# Reading a Nanobody Interface: Worked Mutants Against a TUDOR Domain-Containing Protein

The target is the hypervirulence associated protein TUDOR domain-containing protein from Enterobacter cloacae complex, and the binder is a nanobody; residues are numbered sequentially along each chain.

Target sequence: MEFKKGDVVTWSSQAAGSWKTKTGVITEVWEYKKQTRYTVKVDPKEGSTAKPKFYYPRTSALQKVS

Starting nanobody sequence: DVQLVESGGGLVQAGGSLRVSCAASGRGFIIITMGWFRQAPGKEREFVAAIRWPGGSTYYADSVKGRFTISRDSAKNTVYLQMNSLKPEDTAVYYCAAEVLRESDYDYGFVGYDYWGQGTQVTVSS

Computed backbone of the complex, before any changes:
Amino acid sequence: MEFKKGDVVTWSSQAAGSWKTKTGVITEVWEYKKQTRYTVKVDPKEGSTAKPKFYYPRTSALQKVS
Amino acid sequence: DVQLVESGGGLVQAGGSLRVSCAASGRGFIIITMGWFRQAPGKEREFVAAIRWPGGSTYYADSVKGRFTISRDSAKNTVYLQMNSLKPEDTAVYYCAAEVLRESDYDYGFVGYDYWGQGTQVTVSS
């Protein structure tokens, strides 16, 4: 399973006993210990003044949004 | 955790050059960004330069563009700041800072710098 810069991806993770689902755009593709890793930019909700956040999910957690 | 140690500060005449370095040590972390901030007496700490480990992208404050160059040695977890054409206005304590991902933290990003060095003095005489 491979992704590229510009792909829109989604993933879920557990926080405080509940699953949270995030969607973002891959902005960097890099390697760590011979495994491909991705930087995912998540924009704030429309109308928010918050800054974008960057996440580094494991490749196995990512699914491409067609 | 992560410890940052700066070195290379000192006194230099205006127009001169100086190179400062910062080594990151510790276990269980992945460096995302390392950079430099500075604080002059009576002023707020300000951003100087940063380099991302993924991709190697560099960023500079407008006041230092063209004079300062940030670089890295990924094998040694070390960042360097080459400061050329120094001005008295560059006099400050220079702090190394790092944004890291713990190997056990899988899908969280850090916004901002989590670790800071003790600082190294750079003094530029006129």
């Amino acid at each position: 399973m491979e992704f590229k810069k510009g792909d829109v991806v989604t993933w879920s993770s557990q926080a405080a006993g509940s699953w949270k689902t995030k969607t973002g755009v891959i902005t960097e593709v890099w390697e760590y210990k011979k495994q491909t890793r991705y930087t995912v930019k998540v924009d704030p909700k429309e109308g928010s003044t918050a800054k974008p956040k960057f996440y580094y999910p494991r490749t196995s957690a990512l699914q491409k949004v067609s | 955790d992560v410890q940052l140690v700066e070195s290379g500060g000192g006194l230099v005449q205006a127009g001169g050059s100086l190179r400062v370095s910062c080594a990151a040590s510790g276990r269980g972390f992945i460096i995302i960004t390392m950079g430099w901030f500075r604080q002059a007496p009576g002023k707020e700490r300000e951003f100087v330069a940063a380099i991302r480990w993924p991709g190697g992208s560099t960023y500079y404050a407008d006041s230092v563009k063209g004079r300062f160059t940030i670089s890295r040695d990924s094998a040694k977890n070390t960042v360097y700041l080459q400061m050329n054409s120094l001005k008295p206005e560059d006099t400050a304590v220079y702090y190394c800072a790092a944004e890291v991902l713990r190997e056990s933290d899988y899908d969280y990003g850090f916004v901002g710098y989590d670790y800071w060095g003790q600082g190294t003095q750079v003094t530029v005489s006129s």

Nothing here was measured in a laboratory: the structures are modelled, and each effect is called from a structure prediction model's own score for the interface.

## 1. Val111Asp

The first mutant changes one residue in CDR3 of the starting design, the first template: Val111Asp. The predicted effect is neutral, so the template stays as it is. Val111 has no lasting contact with the target in the model, and neither does Asp111. A swap from a greasy side chain to a charged one probably matters little where neither side chain meets a partner.

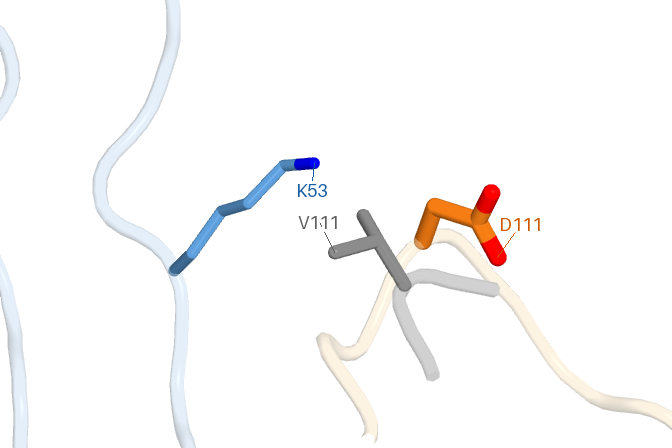
Val111Asp, with the old side chain in gray, the new one in orange and the target's Lys53 in blue. Only one of the repeated predictions is pictured each time, with dashes for its possible hydrogen bonds; only those that persist from model to model count as bonds in the text.

## 2. Ile32Lys/Tyr106Phe

This mutant pairs a CDR1 swap, Ile32Lys, with a CDR3 swap, Tyr106Phe. It is predicted to bind more weakly than the template, and neither swap is kept. In the template, Ile32 lies against the target's Trp30 and Tyr56, while Tyr106 contacts the target's Arg58 and hydrogen-bonds to it. The model gives no dependable placement for either new residue. A charged lysine is probably a poor match for the two aromatic rings, and phenylalanine lacks the hydroxyl of tyrosine, but the pair cannot be separated.

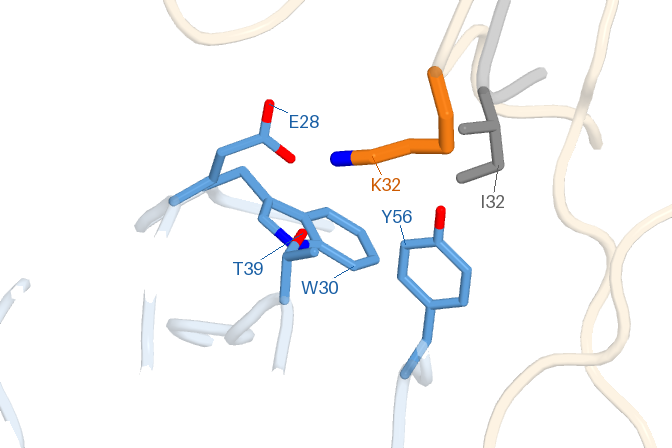
Ile32Lys, drawn with the target's Glu28, Trp30, Thr39 and Tyr56.

## 3. Ile32Met/Phe110His

Here Ile32Met in CDR1 is combined with Phe110His in CDR3. The predicted effect is positive, and both swaps are carried into a new template. Met32 keeps the contacts of Ile32 with the target's Trp30 and Tyr56. Phe110 only grazes the target's Phe54, whereas His110 lies against Tyr56 and shares a backbone-to-backbone hydrogen bond with Phe54. Nearby, Glu99 gains a hydrogen bond to Tyr56, Leu101 reaches Trp30, and Tyr106 trades its hydrogen bond to Arg58 for contact with Pro57. The fuller set of CDR3 contacts may explain the gain, though how the two swaps share it is unknown.

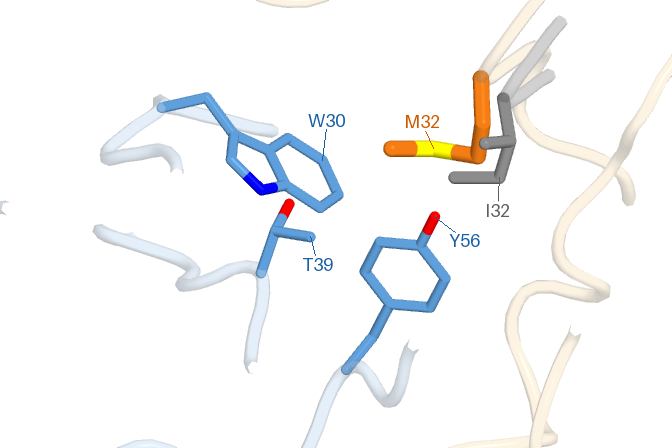
Ile32Met, drawn with the target's Trp30, Thr39 and Tyr56.

## 4. Arg52Ser/Gly109Ala

The next mutant joins Arg52Ser in CDR2 to Gly109Ala in CDR3. It is predicted to bind much more weakly, and the template is unchanged. Arg52 forms a salt bridge with the target's Glu28; Gly109 sits lightly beside Lys53, Phe54 and Tyr55. Neither replacement is placed reliably in the model. Serine is short and uncharged, so it cannot replace the salt bridge, which probably accounts for part of the loss. The share due to Ala109 is unknown.

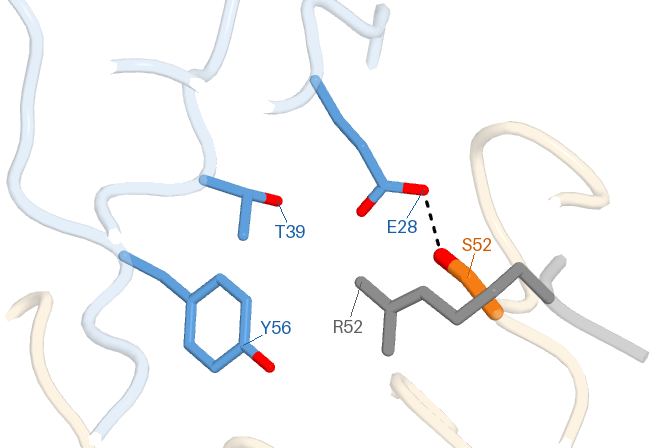
Arg52Ser, drawn with the target's Glu28, Thr39 and Tyr56.

## 5. Arg52Asn/His110Ile

Arg52Asn in CDR2 is now tested together with His110Ile in CDR3. Again the predicted effect is strongly negative, and the template stands. Asparagine is polar but carries no charge to pair with the target's Glu28. His110, for its part, contacts Tyr56 and holds a backbone-to-backbone hydrogen bond with Phe54. The model finds no trustworthy position for Asn52 or Ile110. The lost charge is a likely contributor, but the two swaps were not tested apart.

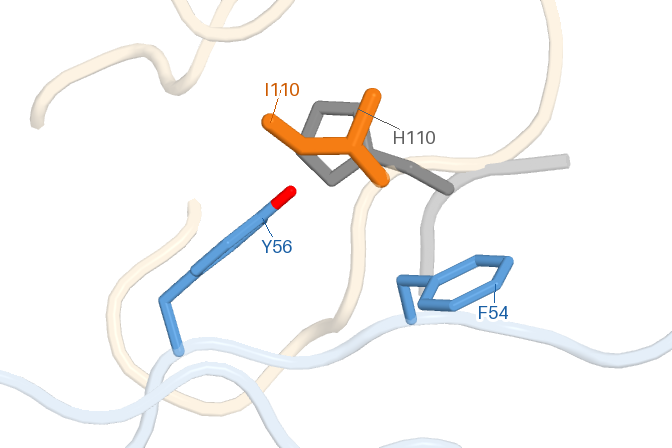
His110Ile, with the mutant laid onto the earlier design's pose, beside the target's Phe54 and Tyr56.

## 6. Asp107Ile

A single CDR3 swap, Asp107Ile, makes the next mutant. It is predicted to bind more weakly, and the template keeps its aspartate. Asp107 hydrogen-bonds to the target's Trp11 and Ser13 and forms a salt bridge with Lys22. Ile107 has only faint contact with Tyr56 and Pro57. The binder's His110 also loses its contacts with Phe54 and Tyr56, and Val111 comes away from Lys51. With no second swap to share the blame, the result suggests that this spot needs a negative, hydrogen-bonding side chain rather than a greasy one.

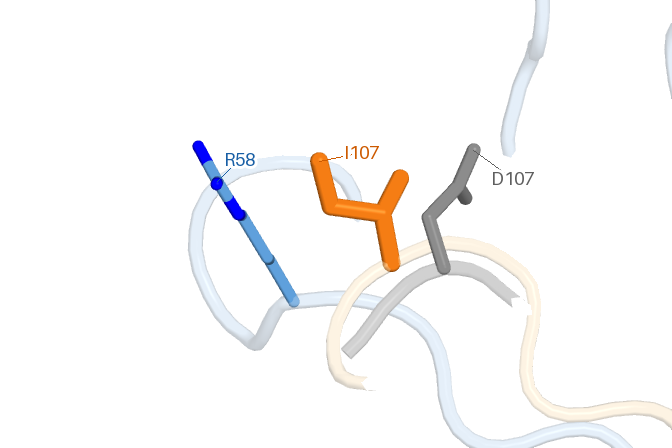
Asp107Ile, with the old binder laid onto the new pose, beside the target's Arg58.

## 7. Leu101Trp

In CDR3, Leu101Trp is the only change. The mutant is predicted to bind more tightly and becomes the new template. Leu101 touches the target's Trp30 and Tyr56; Trp101 keeps both and adds Tyr32 and Arg37. Some contacts are given up elsewhere, since Ile30 leaves Trp30 and Asp107 loses its hydrogen bond to Trp11, while His110 gains contact with Phe54. The large, flat indole probably suits this aromatic patch because it covers more of it than leucine can.

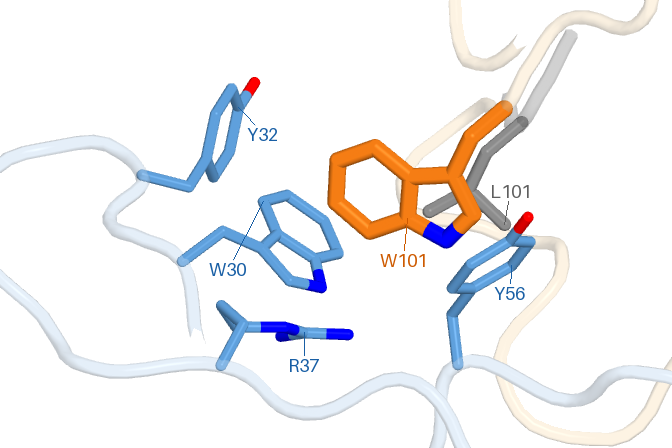
Leu101Trp, drawn with the target's Trp30, Tyr32, Arg37 and Tyr56.

## 8. Trp101Leu/Asp107Val

This mutant combines two CDR3 swaps, Trp101Leu and Asp107Val. It is predicted to bind much more weakly, so both template residues remain. Leu101 returns to touching only the target's Trp30 and Tyr56. Val107 gives up the hydrogen bond to Ser13 and the salt bridge with Lys22, keeping just a faint contact with Tyr56. The whole binder shifts in the model, and Glu99 and His110 lose hydrogen bonds as well. Less aromatic surface and a missing negative charge could both contribute.

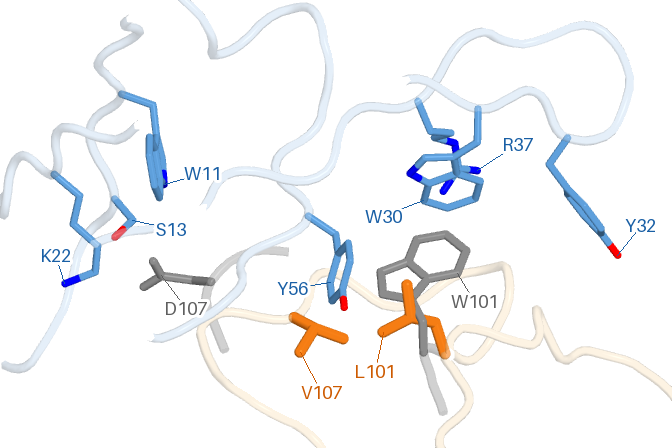
Trp101Leu and Asp107Val, drawn with the target's Trp11, Ser13, Lys22, Trp30, Tyr32, Arg37 and Tyr56.

## 9. Glu103Ser

Glu103Ser, also in CDR3, is tested alone. The predicted effect is neutral, and the template keeps Glu103. The glutamate rests against the target's Tyr32 and forms a salt bridge with Lys33. Ser103 retains the Tyr32 contact but loses the salt bridge. The charge pair with Lys33 therefore seems to add little here, unlike the one Asp107 makes with Lys22.

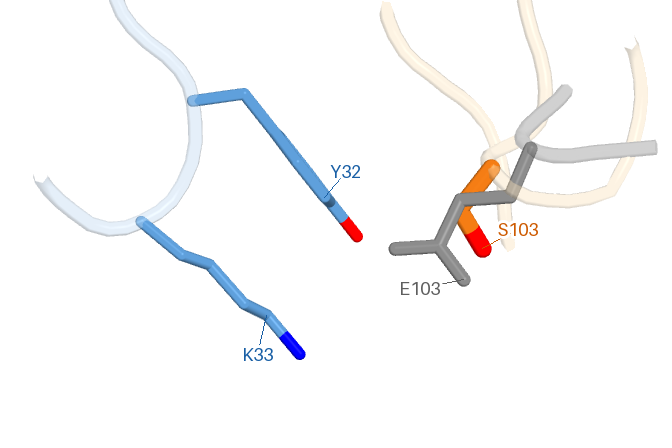
Glu103Ser, drawn with the target's Tyr32 and Lys33.

## 10. Arg52Ile/Tyr108Lys

The swaps are Arg52Ile in CDR2 and Tyr108Lys in CDR3. The mutant is predicted to bind much more weakly and is set aside. In the current template, Arg52 has both a salt bridge with the target's Glu28 and a hydrogen bond to Tyr56. Ile52 still touches Glu28 but can form neither interaction through its side chain. Residue 108 has the same slight contact with Phe54 and Tyr55 before and after. That points towards the lost arginine as the main problem, without proving it.

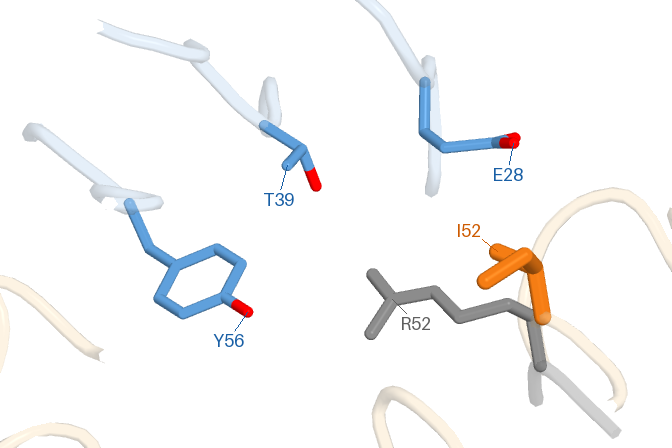
Arg52Ile, drawn with the target's Glu28, Thr39 and Tyr56.

## 11. Met32Ile/Pro54Gln

Met32Ile in CDR1 is paired with Pro54Gln in CDR2. The predicted effect is strongly negative, and the template does not change. Met32 lies against the target's Trp30 and Tyr56, and Pro54 against Glu28 and Trp30. The model settles on no firm position for Ile32 or Gln54. Isoleucine made the same two contacts in the starting design, so the contacts alone do not explain so large a drop, and neither swap can be singled out.

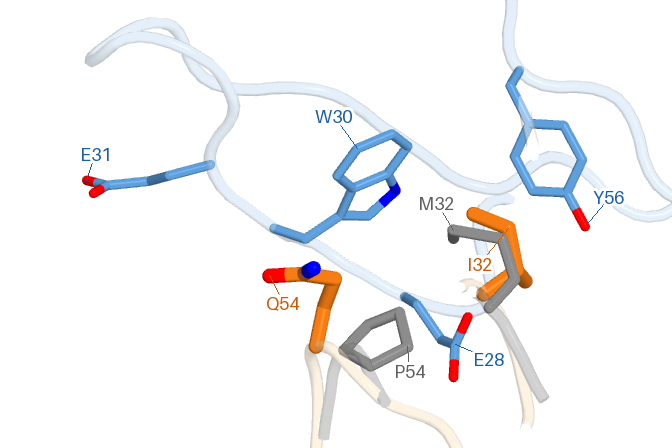
Met32Ile and Pro54Gln, drawn with the target's Glu28, Trp30, Glu31 and Tyr56.

## 12. Gly109Leu

Gly109Leu is a lone swap in CDR3. It is predicted to bind more weakly, and glycine stays in the template. On contacts alone this is surprising: Leu109 lies firmly against the target's Lys53 and Tyr55, where Gly109 had only light contact, and Glu99 and Tyr108 both gain contact with Tyr56. Against that, Val111 loses Lys51 and Lys53. The bulk of leucine may disturb a loop that fits best with no side chain at this point.

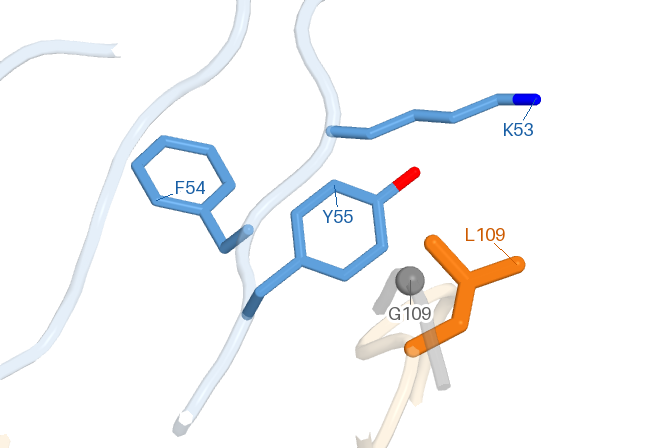
Gly109Leu, drawn with the target's Lys53, Phe54 and Tyr55.

## 13. Arg52Leu/Asp107Tyr

Arg52Leu in CDR2 is joined by Asp107Tyr in CDR3. This mutant, too, is predicted to bind much more weakly, and the template holds. Leu52 touches the target's Glu28 and Phe54 but loses the salt bridge with Glu28 and the hydrogen bond to Tyr56. Tyr107 has no lasting target contact in place of the bonds to Ser13 and Lys22. The binder shifts, bringing its framework residues Phe37 and Phe47 against Lys51. Two charged side chains disappear at once, a plausible reason for the size of the loss.

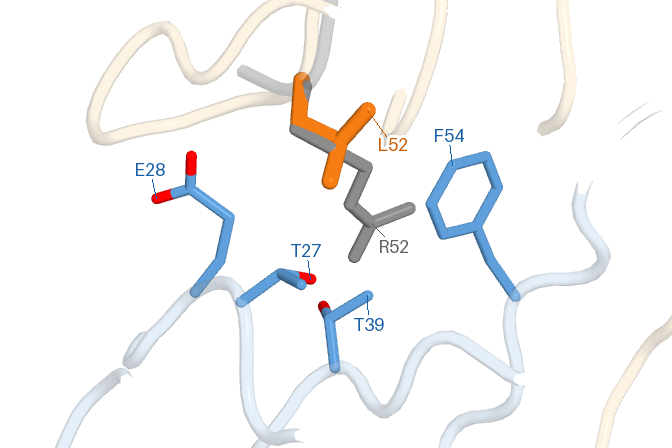
Arg52Leu, with the old binder laid onto the new pose, beside the target's Thr27, Glu28, Thr39 and Phe54.

## 14. Pro54His/Val111Asp

Pro54His in CDR2 is tried with Val111Asp in CDR3. The mutant is predicted to bind more tightly, and both swaps enter the new template. His54 keeps contact with the target's Trp30 but not Glu28, while Arg52 now lies against Glu28 and Phe54. Residue 111 touches Lys51 and Lys53 before and after. An aspartate beside two lysines is a sensible charge match, although the model shows no salt bridge there. Val111Asp was neutral in the starting design, where it had no such neighbors, so the gain cannot be assigned to either swap.

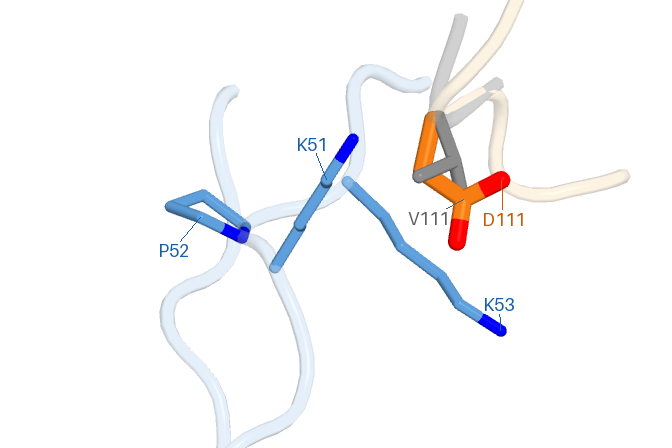
Val111Asp, drawn with the target's Lys51, Pro52 and Lys53.

## 15. Arg52Lys/His54Ser

Two CDR2 swaps, Arg52Lys and His54Ser, make up this mutant. The predicted effect is strongly negative, and the template is retained. Lys52 still touches the target's Glu28, but the salt bridge, the hydrogen bond to Tyr56 and the contact with Phe54 are gone. The Ser54 side chain hydrogen-bonds to the backbone of Val29 instead of meeting Trp30. Lysine keeps the positive charge, so charge alone may not be enough at position 52, though the loss of the histidine ring could also count.

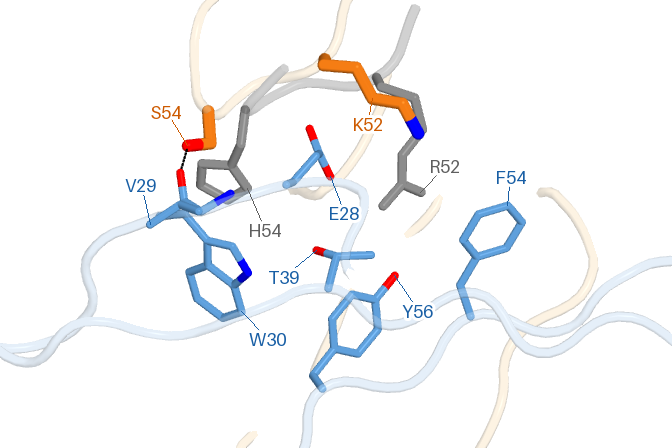
Arg52Lys and His54Ser, drawn with the target's Glu28, Val29, Trp30, Thr39, Phe54 and Tyr56.

## 16. Arg52Ile/Gly109Ile

Arg52Ile in CDR2 now accompanies Gly109Ile in CDR3. The mutant is predicted to bind much more weakly, leaving the template as before. Neither isoleucine has a reliable place in the model. At position 52 a greasy side chain cannot pair with the target's Glu28; at position 109 a branched one replaces glycine. Both changes probably hurt, in proportions that remain unknown.

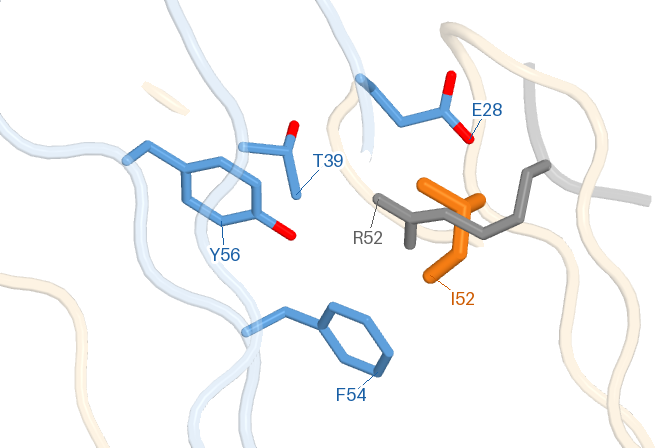
Arg52Ile, drawn with the target's Glu28, Thr39, Phe54 and Tyr56.

## 17. Arg52Pro/Gly109Ala

The swaps are Arg52Pro in CDR2 and Gly109Ala in CDR3. Once more the predicted effect is strongly negative, and neither is kept. Proline has no charge for the target's Glu28 and no side-chain hydrogen bond to offer Tyr56. The model is unsure where Pro52 and Ala109 sit. The missing arginine is a likely cause, with any effect of Ala109 hidden behind it.

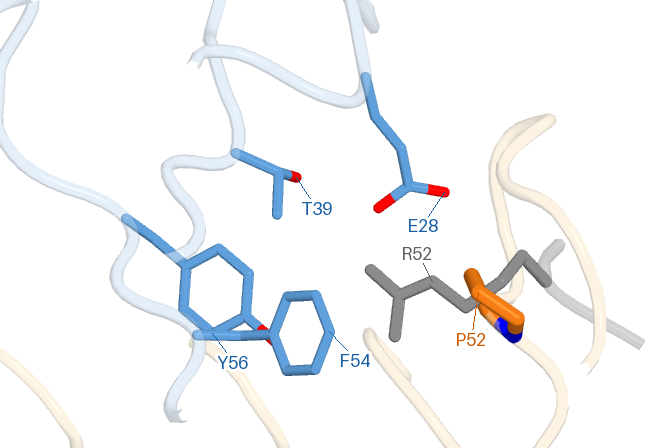
Arg52Pro, drawn with the target's Glu28, Thr39, Phe54 and Tyr56.

## The Best Design and What the Target Wants

The best design is the template from mutant 14, which carries Ile32Met, Pro54His, Leu101Trp, Phe110His and Val111Asp. It is predicted to bind much more tightly than the starting design, with moderate confidence in the modelled interface.

Final nanobody sequence: DVQLVESGGGLVQAGGSLRVSCAASGRGFIIMTMGWFRQAPGKEREFVAAIRWHGGSTYYADSVKGRFTISRDSAKNTVYLQMNSLKPEDTAVYYCAAEVWRESDYDYGHDGYDYWGQGTQVTVSS

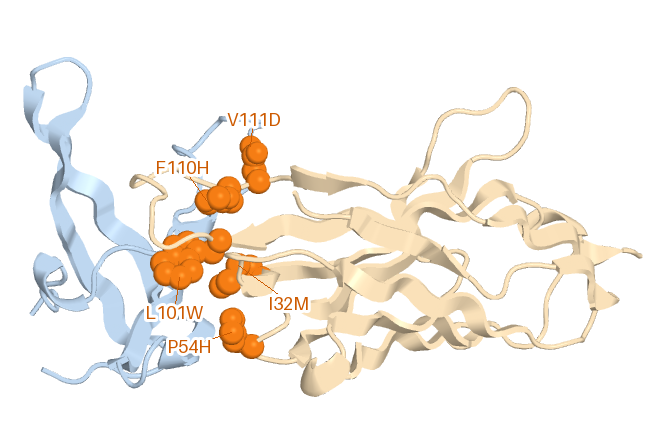
The whole final complex, with the target in pale blue, the binder in pale orange and the side chains that differ from the start as orange spheres.

The predictions favor a binder that covers the target's aromatic patch and answers its charges on either side. For the patch around Trp30, Tyr32 and Tyr56, the clearest lesson is at position 101, where tryptophan alone improves on leucine. Methionine at 32 and histidine at 54 also suit this surface, but each arrived with a partner swap, so their own worth is less certain. The same doubt applies to His110, which sits by Phe54 and Tyr56.

Among the charges, Arg52 faces the target's Glu28. Serine, asparagine, isoleucine, leucine, lysine and proline all accompany large predicted losses there, always beside a second swap, so keeping arginine is the well-supported choice. Asp107 answers Lys22 and Ser13; isoleucine alone weakens the prediction, and valine and tyrosine appear only in mutants that fare much worse. Not every charge matters equally, since Glu103 can become serine with no predicted change. Asp111 is compatible with Lys51 and Lys53, but its benefit is unproven.

The predictions advise against greasy side chains at 52 and 107, and against leucine at 109, where glycine does better. Alanine and isoleucine at 109 were seen only alongside changes to Arg52, so their own effects remain open. Gly109Leu also carries a general warning: added contacts do not guarantee a better predicted interface.